# Fitting a nanobody to a β-strand and its aromatic side chains

A β-strand with exposed aromatic side chains poses two chemical problems at once. Its backbone needs hydrogen-bond partners in the right geometry, while its rings need a nonpolar cover that fits among charged neighbors. Here the strand belongs to a putative restriction endonuclease domain-containing protein from Verrucomicrobiales, and the binder is a nanobody.

Target sequence: MGIPKAICQHSIEKYYDLEEQAVSKSEFADDEIRSMAGASPDHCLITANLIGELGIRLKGKTCTPYDGNLRIKIPATGLVTYPDASVFCKKLEFDPKDKRQQTAINPTIVFEVLSKSTESYDRGKKAENYRQLESLKAYVLVSQTSPHIEIYERHGDGFWFLTEAKGLDQELPIKSLGLKLPLAEVYDRMKFGKQK

Starting nanobody: QVQLVESGGGLVQAGGSLRLSCAASGSNLSTYGAGWYRQAPGKERELVAAINSGGKTWYADSVKGRFTISRDNAKNTVYLQMNSLKPEDTAVYYCNFVPSNSVFVPYSEYQYWGKGTPVTVSS

Co-folded model of the target and the binder:
Amino acid sequence: MGIPKAICQHSIEKYYDLEEQAVSKSEFADDEIRSMAGASPDHCLITANLIGELGIRLKGKTCTPYDGNLRIKIPATGLVTYPDASVFCKKLEFDPKDKRQQTAINPTIVFEVLSKSTESYDRGKKAENYRQLESLKAYVLVSQTSPHIEIYERHGDGFWFLTEAKGLDQELPIKSLGLKLPLAEVYDRMKFGKQK
Amino acid sequence: QVQLVESGGGLVQAGGSLRLSCAASGSNLSTYGAGWYRQAPGKERELVAAINSGGKTWYADSVKGRFTISRDNAKNTVYLQMNSLKPEDTAVYYCNFVPSNSVFVPYSEYQYWGKGTPVTVSS
Repeated sequence: MGIPKAICQHSIEKYYDLEEQAVSKSEFADDEIRSMAGASPDHCLITANLIGELGIRLKGKTCTPYDGNLRIKIPATGLVTYPDASVFCKKLEFDPKDKRQQTAINPTIVFEVLSKSTESYDRGKKAENYRQLESLKAYVLVSQTSPHIEIYERHGDGFWFLTEAKGLDQELPIKSLGLKLPLAEVYDRMKFGKQK
Repeated sequence: QVQLVESGGGLVQAGGSLRLSCAASGSNLSTYGAGWYRQAPGKERELVAAINSGGKTWYADSVKGRFTISRDNAKNTVYLQMNSLKPEDTAVYYCNFVPSNSVFVPYSEYQYWGKGTPVTVSS
């Protein structure tokens, strides 16, 4: 009968093995495995609308949208996570430490649908990690509580500009994709403003 | 709380020069990015120049080659040297410091803004 071993440190290779066996998603950060919250029906609806609108507008073009099950690694920080949607304008490149080739490292754009439980993290530490991803030209934060989308776009070496679209009658320009996302389509079938 | 004071504006003839200053107080901002914005009447505020803590700079196309942003961390101050001024440069100029070092926002509701320093360029 021995003293319990401290196994709080994980290699990224061990994380990939554990994640393959897992029934739910986890992130890898700072040598730790952290559970990700499940998605509400509203989160799922917005995500489905978003991916659908991206699919329509990118059909026949060189960029490809992916759903929330594509794992992304940020090589500079070691963060491994699952954005709610991502777009790749080049052939997928994979983390060489992932023998299963299921962890991409070169998204052009990532999208996060904000939830109450994740908003502080998505706006703070997670966004800071995304800004260190060399391939990334934009990351997009989609509100669940109002028709409001924010976009951080890379401009020049080391600079990011934050812009937004508010209201169902507005469109979000995404310069790196040469397209606009209508908020009415992203929020289709969402209900804002509570009845008394 | 950080306080920002812009100065150095005024009336100048086209082709002339002005140097704007933005002094910050209340905290050491040497690790922050800094930017100069302008807002002409009836127009949205726009970022015209930015500098990060490492000294890298960015300029809007409309001012490239004419404006130079610089900083003096010992004085918590950022400067905008404006040369070859045009009537189109007429605006109120505002500075901002950003803790992210590199993320800049073009709107008045998000972060603290001073009163600005008005610049008028006559033809």

All structures and outcomes here come from computation, and none from experiment. Residues are numbered sequentially along each chain, without an antibody numbering scheme. Each variant carries one swap in the nanobody and is compared with the template, meaning the best design so far.

## CDR3 and CDR2 along the strand

Problem: The binder's V103, in CDR3, rests against the target's R131 and Y152. Does V103R hurt or help binding?

Solution: It hurts badly in the prediction, which yields no reliable complex. Arginine probably brings too much length and an unwelcome positive charge next to R131.

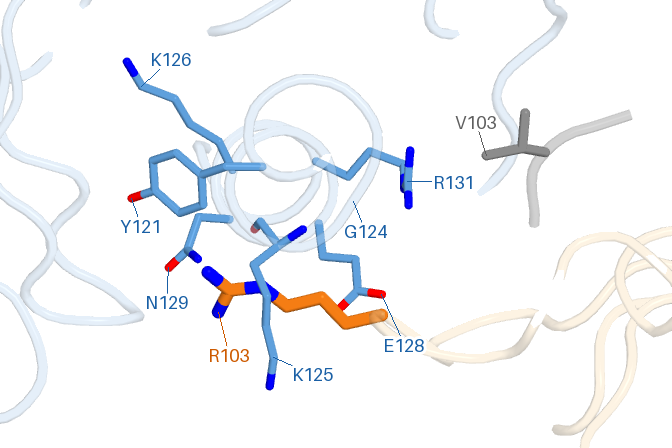
V103R laid onto the template's pose near target K125, E128 and R131, with the old side chain gray, the new one orange and target residues blue. In every panel, a dashed line is a polar contact in that particular model; a bond that most other predictions lack is treated as absent in the text.

Problem: A50, in the binder's CDR2, touches the target's F159. How should A50W rank against the template?

Solution: Far below it, with no convincing pose predicted. A site that holds a methyl group likely has no room for an indole ring.

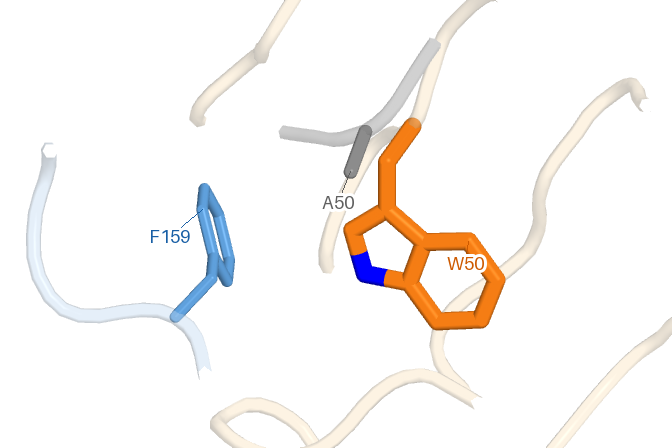
A50W beside target F159.

Problem: The binder's P106, in CDR3, only grazes the target's L162. Would ordering P106L mean giving up binding?

Solution: No, it is predicted to help, and this variant becomes the template. L106 forms a backbone-to-backbone hydrogen bond with L162 and lies against the target's T163. Leucine has the backbone NH that proline lacks, which probably lets the loop pair further along the strand.

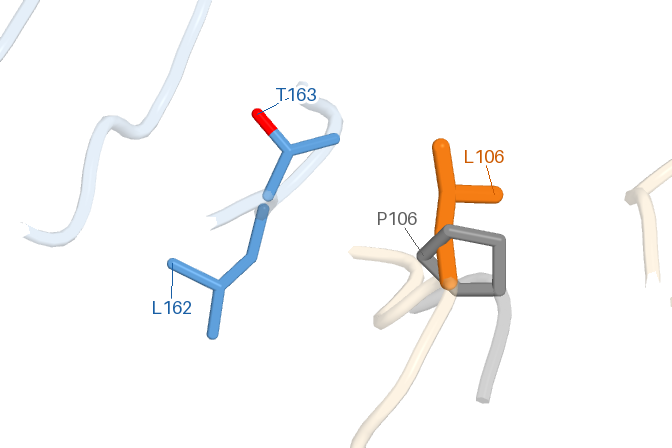
P106L with target L162 and T163.

Problem: The binder's F104, in CDR3, covers the target's F159 and F161, and its backbone hydrogen-bonds to those of W160 and L162. How does the F104P variant bind?

Solution: Far more weakly than the template, by prediction, and without a dependable pose. Proline removes both the aromatic ring and a backbone donor, so packing and strand pairing may fail together.

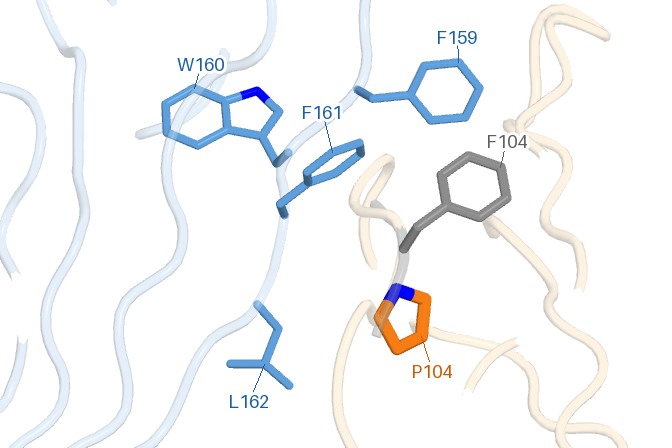
F104P with target F159, W160, F161 and L162.

## CDR2 around F159

Problem: The binder's T57 just brushes the target's D157 and F159. Does T57K hurt or help?

Solution: Neither, in the model, so T57 stays. K57 only skims F159, and the neighboring K56 gains contact with that ring. The lysine forms no salt bridge with D157, suggesting that this position is peripheral.

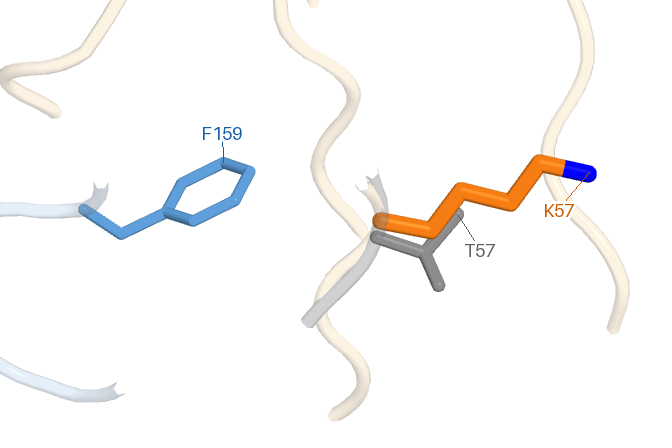
T57K near target F159.

Problem: The binder's N52 leans on the target's F159. Where does N52G rank?

Solution: Far below the template, as the model cannot place it with confidence. Glycine offers F159 no side chain and may also loosen CDR2.

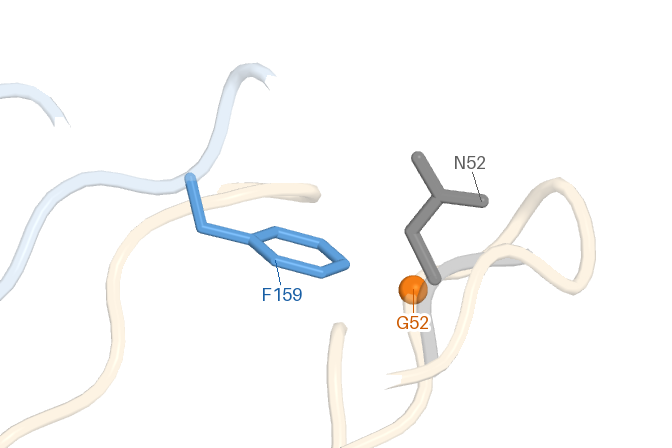
N52G beside target F159.

Problem: The binder's W58 spans the target's F159 and F161. Would W58H cost any binding?

Solution: Yes, predicted binding suffers severely, and no trustworthy complex emerges. Histidine is aromatic, but probably too small and polar to cover both phenylalanines.

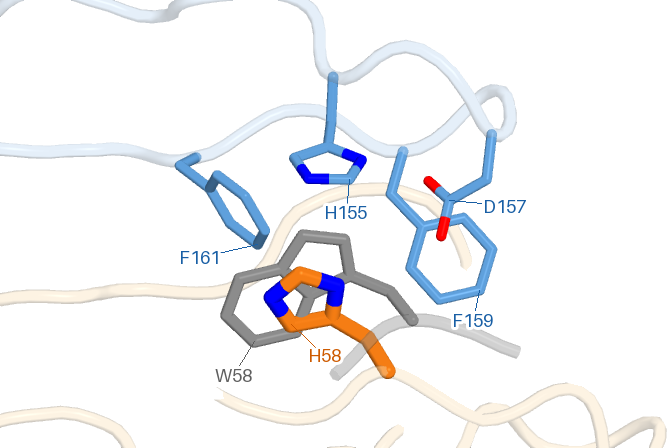
W58H with target H155, D157, F159 and F161.

Problem: The methyl group of the binder's A50 meets the target's F159. How does the A50S variant bind?

Solution: It is expected to bind far more weakly, and its pose is uncertain. Serine adds little bulk, so the likely cost is a hydroxyl enclosed beside a ring without a hydrogen-bond partner.

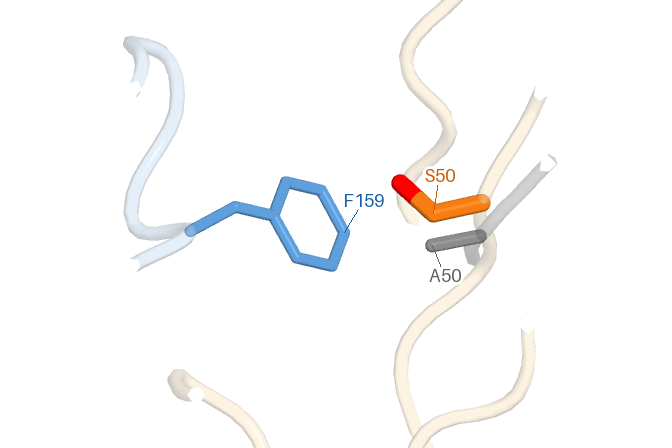
A50S beside target F159.

## The aromatic patch and its surroundings

Problem: The ring of the binder's F104 sits on the target's F159 and F161. Does F104M hurt or help?

Solution: It hurts predicted binding. M104 keeps both contacts and the backbone bonds to W160 and L162, while the binder's E109 gains contact with the target's K166. The contacts alone do not explain the loss, but a flexible chain may fit two phenylalanines less well than a flat ring does.

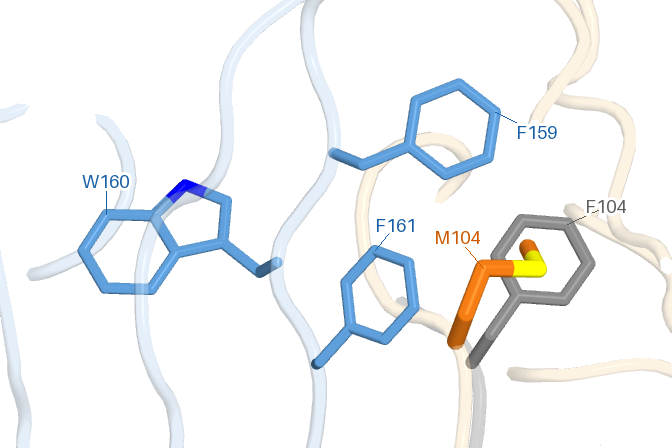
F104M with target F159, W160 and F161.

Problem: The binder's A50 lies against the target's F159. How should A50I rank?

Solution: Below the template in predicted binding, though by less than tryptophan or serine. I50 still touches F159, and the binder's K56 gains contact with that ring and a hydrogen bond to the backbone of D157. Despite those gains, the three swaps together suggest a site that needs something both small and nonpolar.

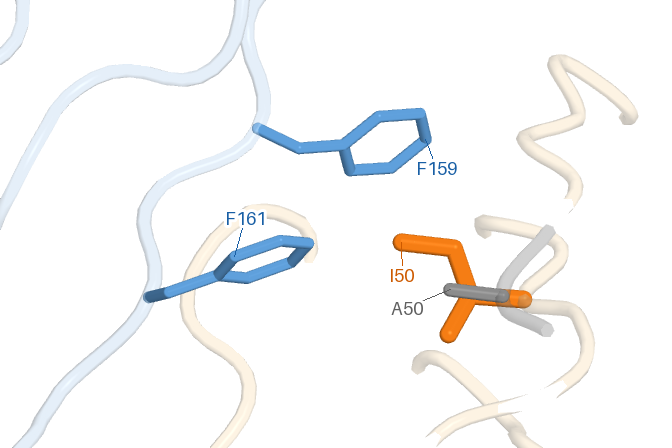
A50I with target F159 and F161.

Problem: The binder's Y107, in CDR3, rests on the target's L162. Would choosing Y107R hurt binding?

Solution: No, it is predicted to be essentially neutral, and the template is unchanged. R107 trades the L162 contact for packing and a salt bridge with the target's E164. An exposed ion pair may only just repay the lost contact and the water it displaces.

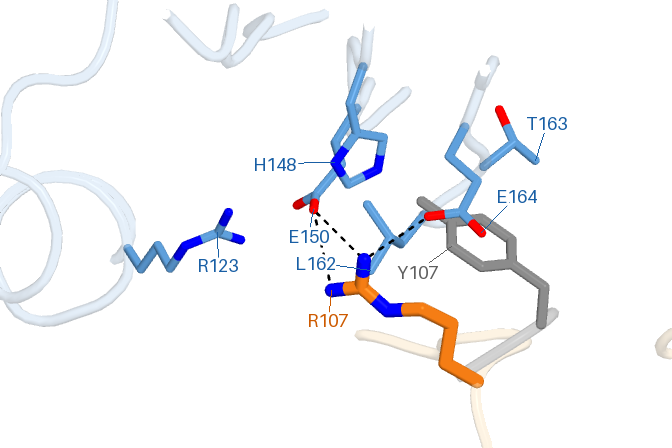
Y107R with nearby target residues, including E150, L162, T163 and E164.

Problem: The binder's F104 shields the target's F159 and F161 while pairing with the strand's backbone. How does the F104R variant bind?

Solution: Far more weakly, according to the model, which finds no credible pose. Arginine retains the backbone NH, so the likely trouble is a charge placed in the nonpolar center of the interface.

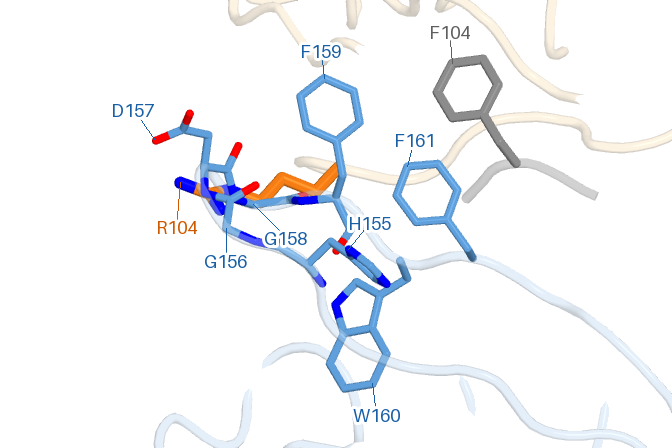
F104R laid onto the template's pose, with target residues H155 through F161.

Problem: The binder's N52 sets a polar amide against the target's F159. Does N52L hurt or help?

Solution: It helps predicted binding, and this variant is the new template. L52 keeps the F159 contact and also reaches the target's G158. Leucine is close to asparagine in size but nonpolar, so it probably supplies the cover that glycine cannot, at less cost in displaced water.

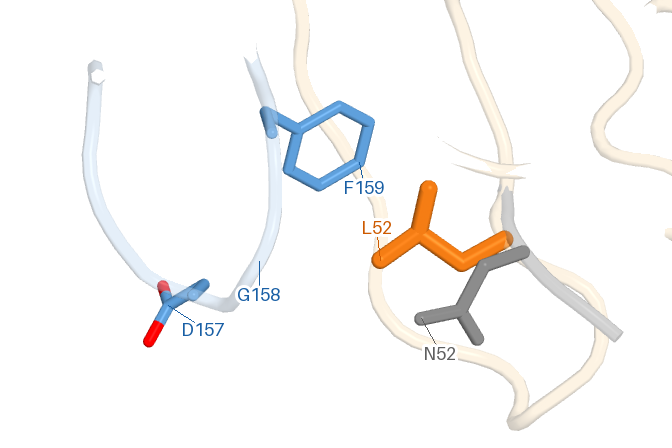
N52L with target D157, G158 and F159.

Problem: With L52 in place, the binder's F104 still contacts the target's F159 and F161 and pairs with W160 and L162. Where does F104P rank in this setting?

Solution: Again far below the template, with no reliable pose predicted. Better packing in CDR2 apparently cannot replace the ring and backbone donor at 104.

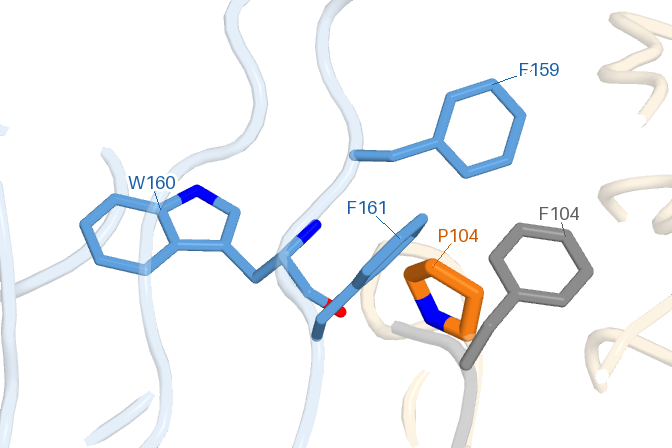
F104P in the L52 background, with target F159, W160 and F161.

## The strand from F159 to K166

Problem: In the current template, the binder's Y107 makes no consistent contact with the target. Would Y107L harm binding?

Solution: No, the model favors it, and it becomes the template. L107 nestles against the target's E150, L162, T163 and E164. The binder's S108 gains hydrogen bonds to E164, one involving backbone, and to K166, although L106 loses a contact with F161. A compact side chain probably lets the loop settle closer than tyrosine or arginine allows.

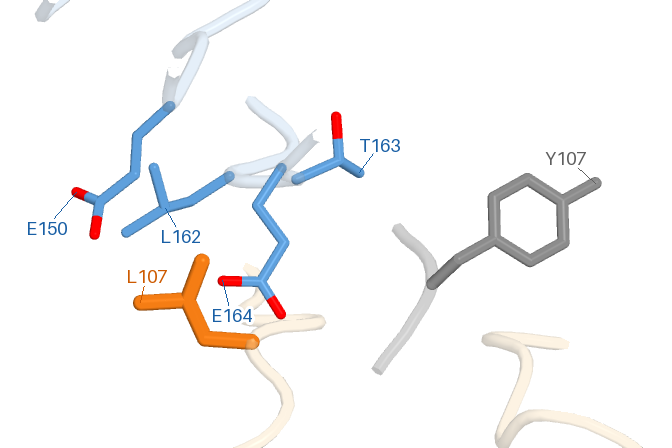
Y107L with target E150, L162, T163 and E164, the previous binder laid onto the new pose.

Problem: The indole of the binder's W58 lies across the target's F159 and F161. How does the W58N variant bind?

Solution: Far more weakly in the prediction. N58 keeps the F159 contact and hydrogen-bonds to the target's H155, but leaves F161. Farther off, L107 loses E150, and S108 loses its bonds to E164. As with histidine, a smaller polar group seems a poor substitute for a broad ring.

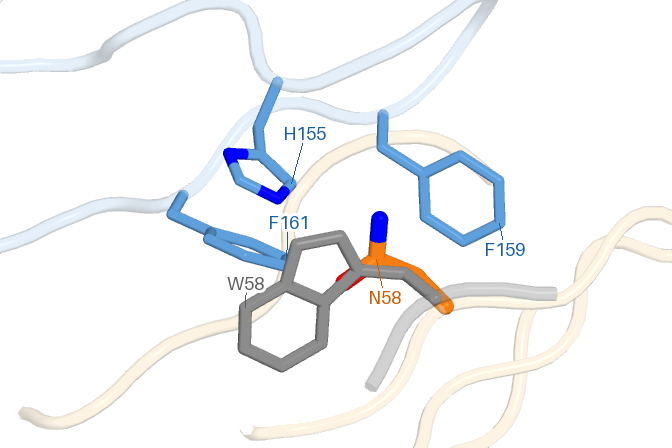
W58N with target H155, F159 and F161.

Problem: The binder's V105, in CDR3, touches the target's L162. Does V105L hurt or help?

Solution: It hurts predicted binding greatly, so V105 stays. L105 still touches L162, but L107 loses E150, L162 and T163, and the binder's E109 comes close to the like-charged E164 of the target. The longer side chain probably displaces the following stretch of loop, and valine's β-branching may also suit a strand better.

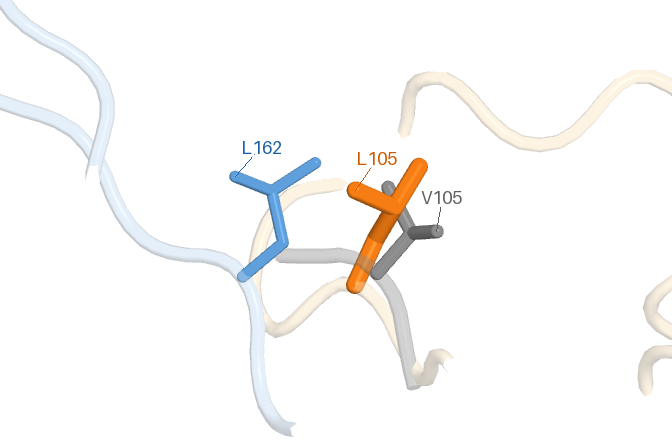
V105L beside target L162.

## The assembled interface

The best design combines P106L, N52L and Y107L. Its predicted binding is far better than that of the starting nanobody, and its modelled interface is confident.

Final nanobody: QVQLVESGGGLVQAGGSLRLSCAASGSNLSTYGAGWYRQAPGKERELVAAILSGGKTWYADSVKGRFTISRDNAKNTVYLQMNSLKPEDTAVYYCNFVPSNSVFVLLSEYQYWGKGTPVTVSS

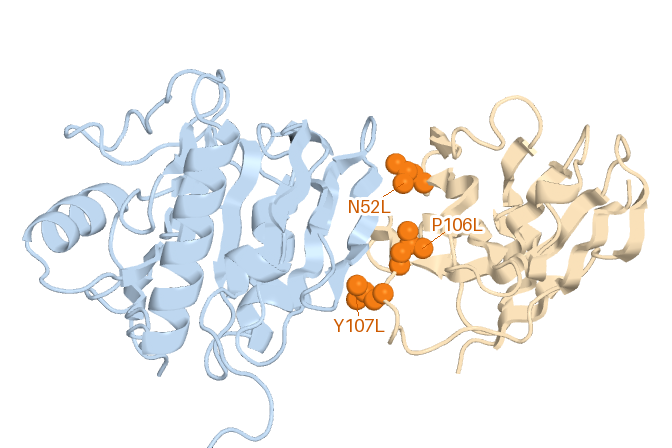
The whole final complex, with the target pale blue, the binder pale orange and the side chains that differ from the start as orange spheres.

## What the target asks of a binder

The predictions favor a nonpolar cover over the target's F159 and F161. In the binder, that means aromatic rings at W58 and F104, a small alanine at 50 and a leucine at 52, with framework L47 also touching F161.

They also favor a CDR3 that pairs with the target's strand through the backbones of S102, F104 and L106, with compact valines at 103 and 105 and a leucine at 107. At the edges, the binder's K56 forms a salt bridge with D157, S108 hydrogen-bonds to E164 and K166, and E109 pairs with K166, though no swap tests these three directly.

The models argue against proline at 104 or 106, arginine at 103 or 104, glycine at 52, smaller polar residues at 58, a hydroxyl at 50 and extra bulk at 50 or 105. Positive charge added at 57 or 107 brings no predicted gain, so close nonpolar fit and backbone pairing appear to matter more than an extra ion pair.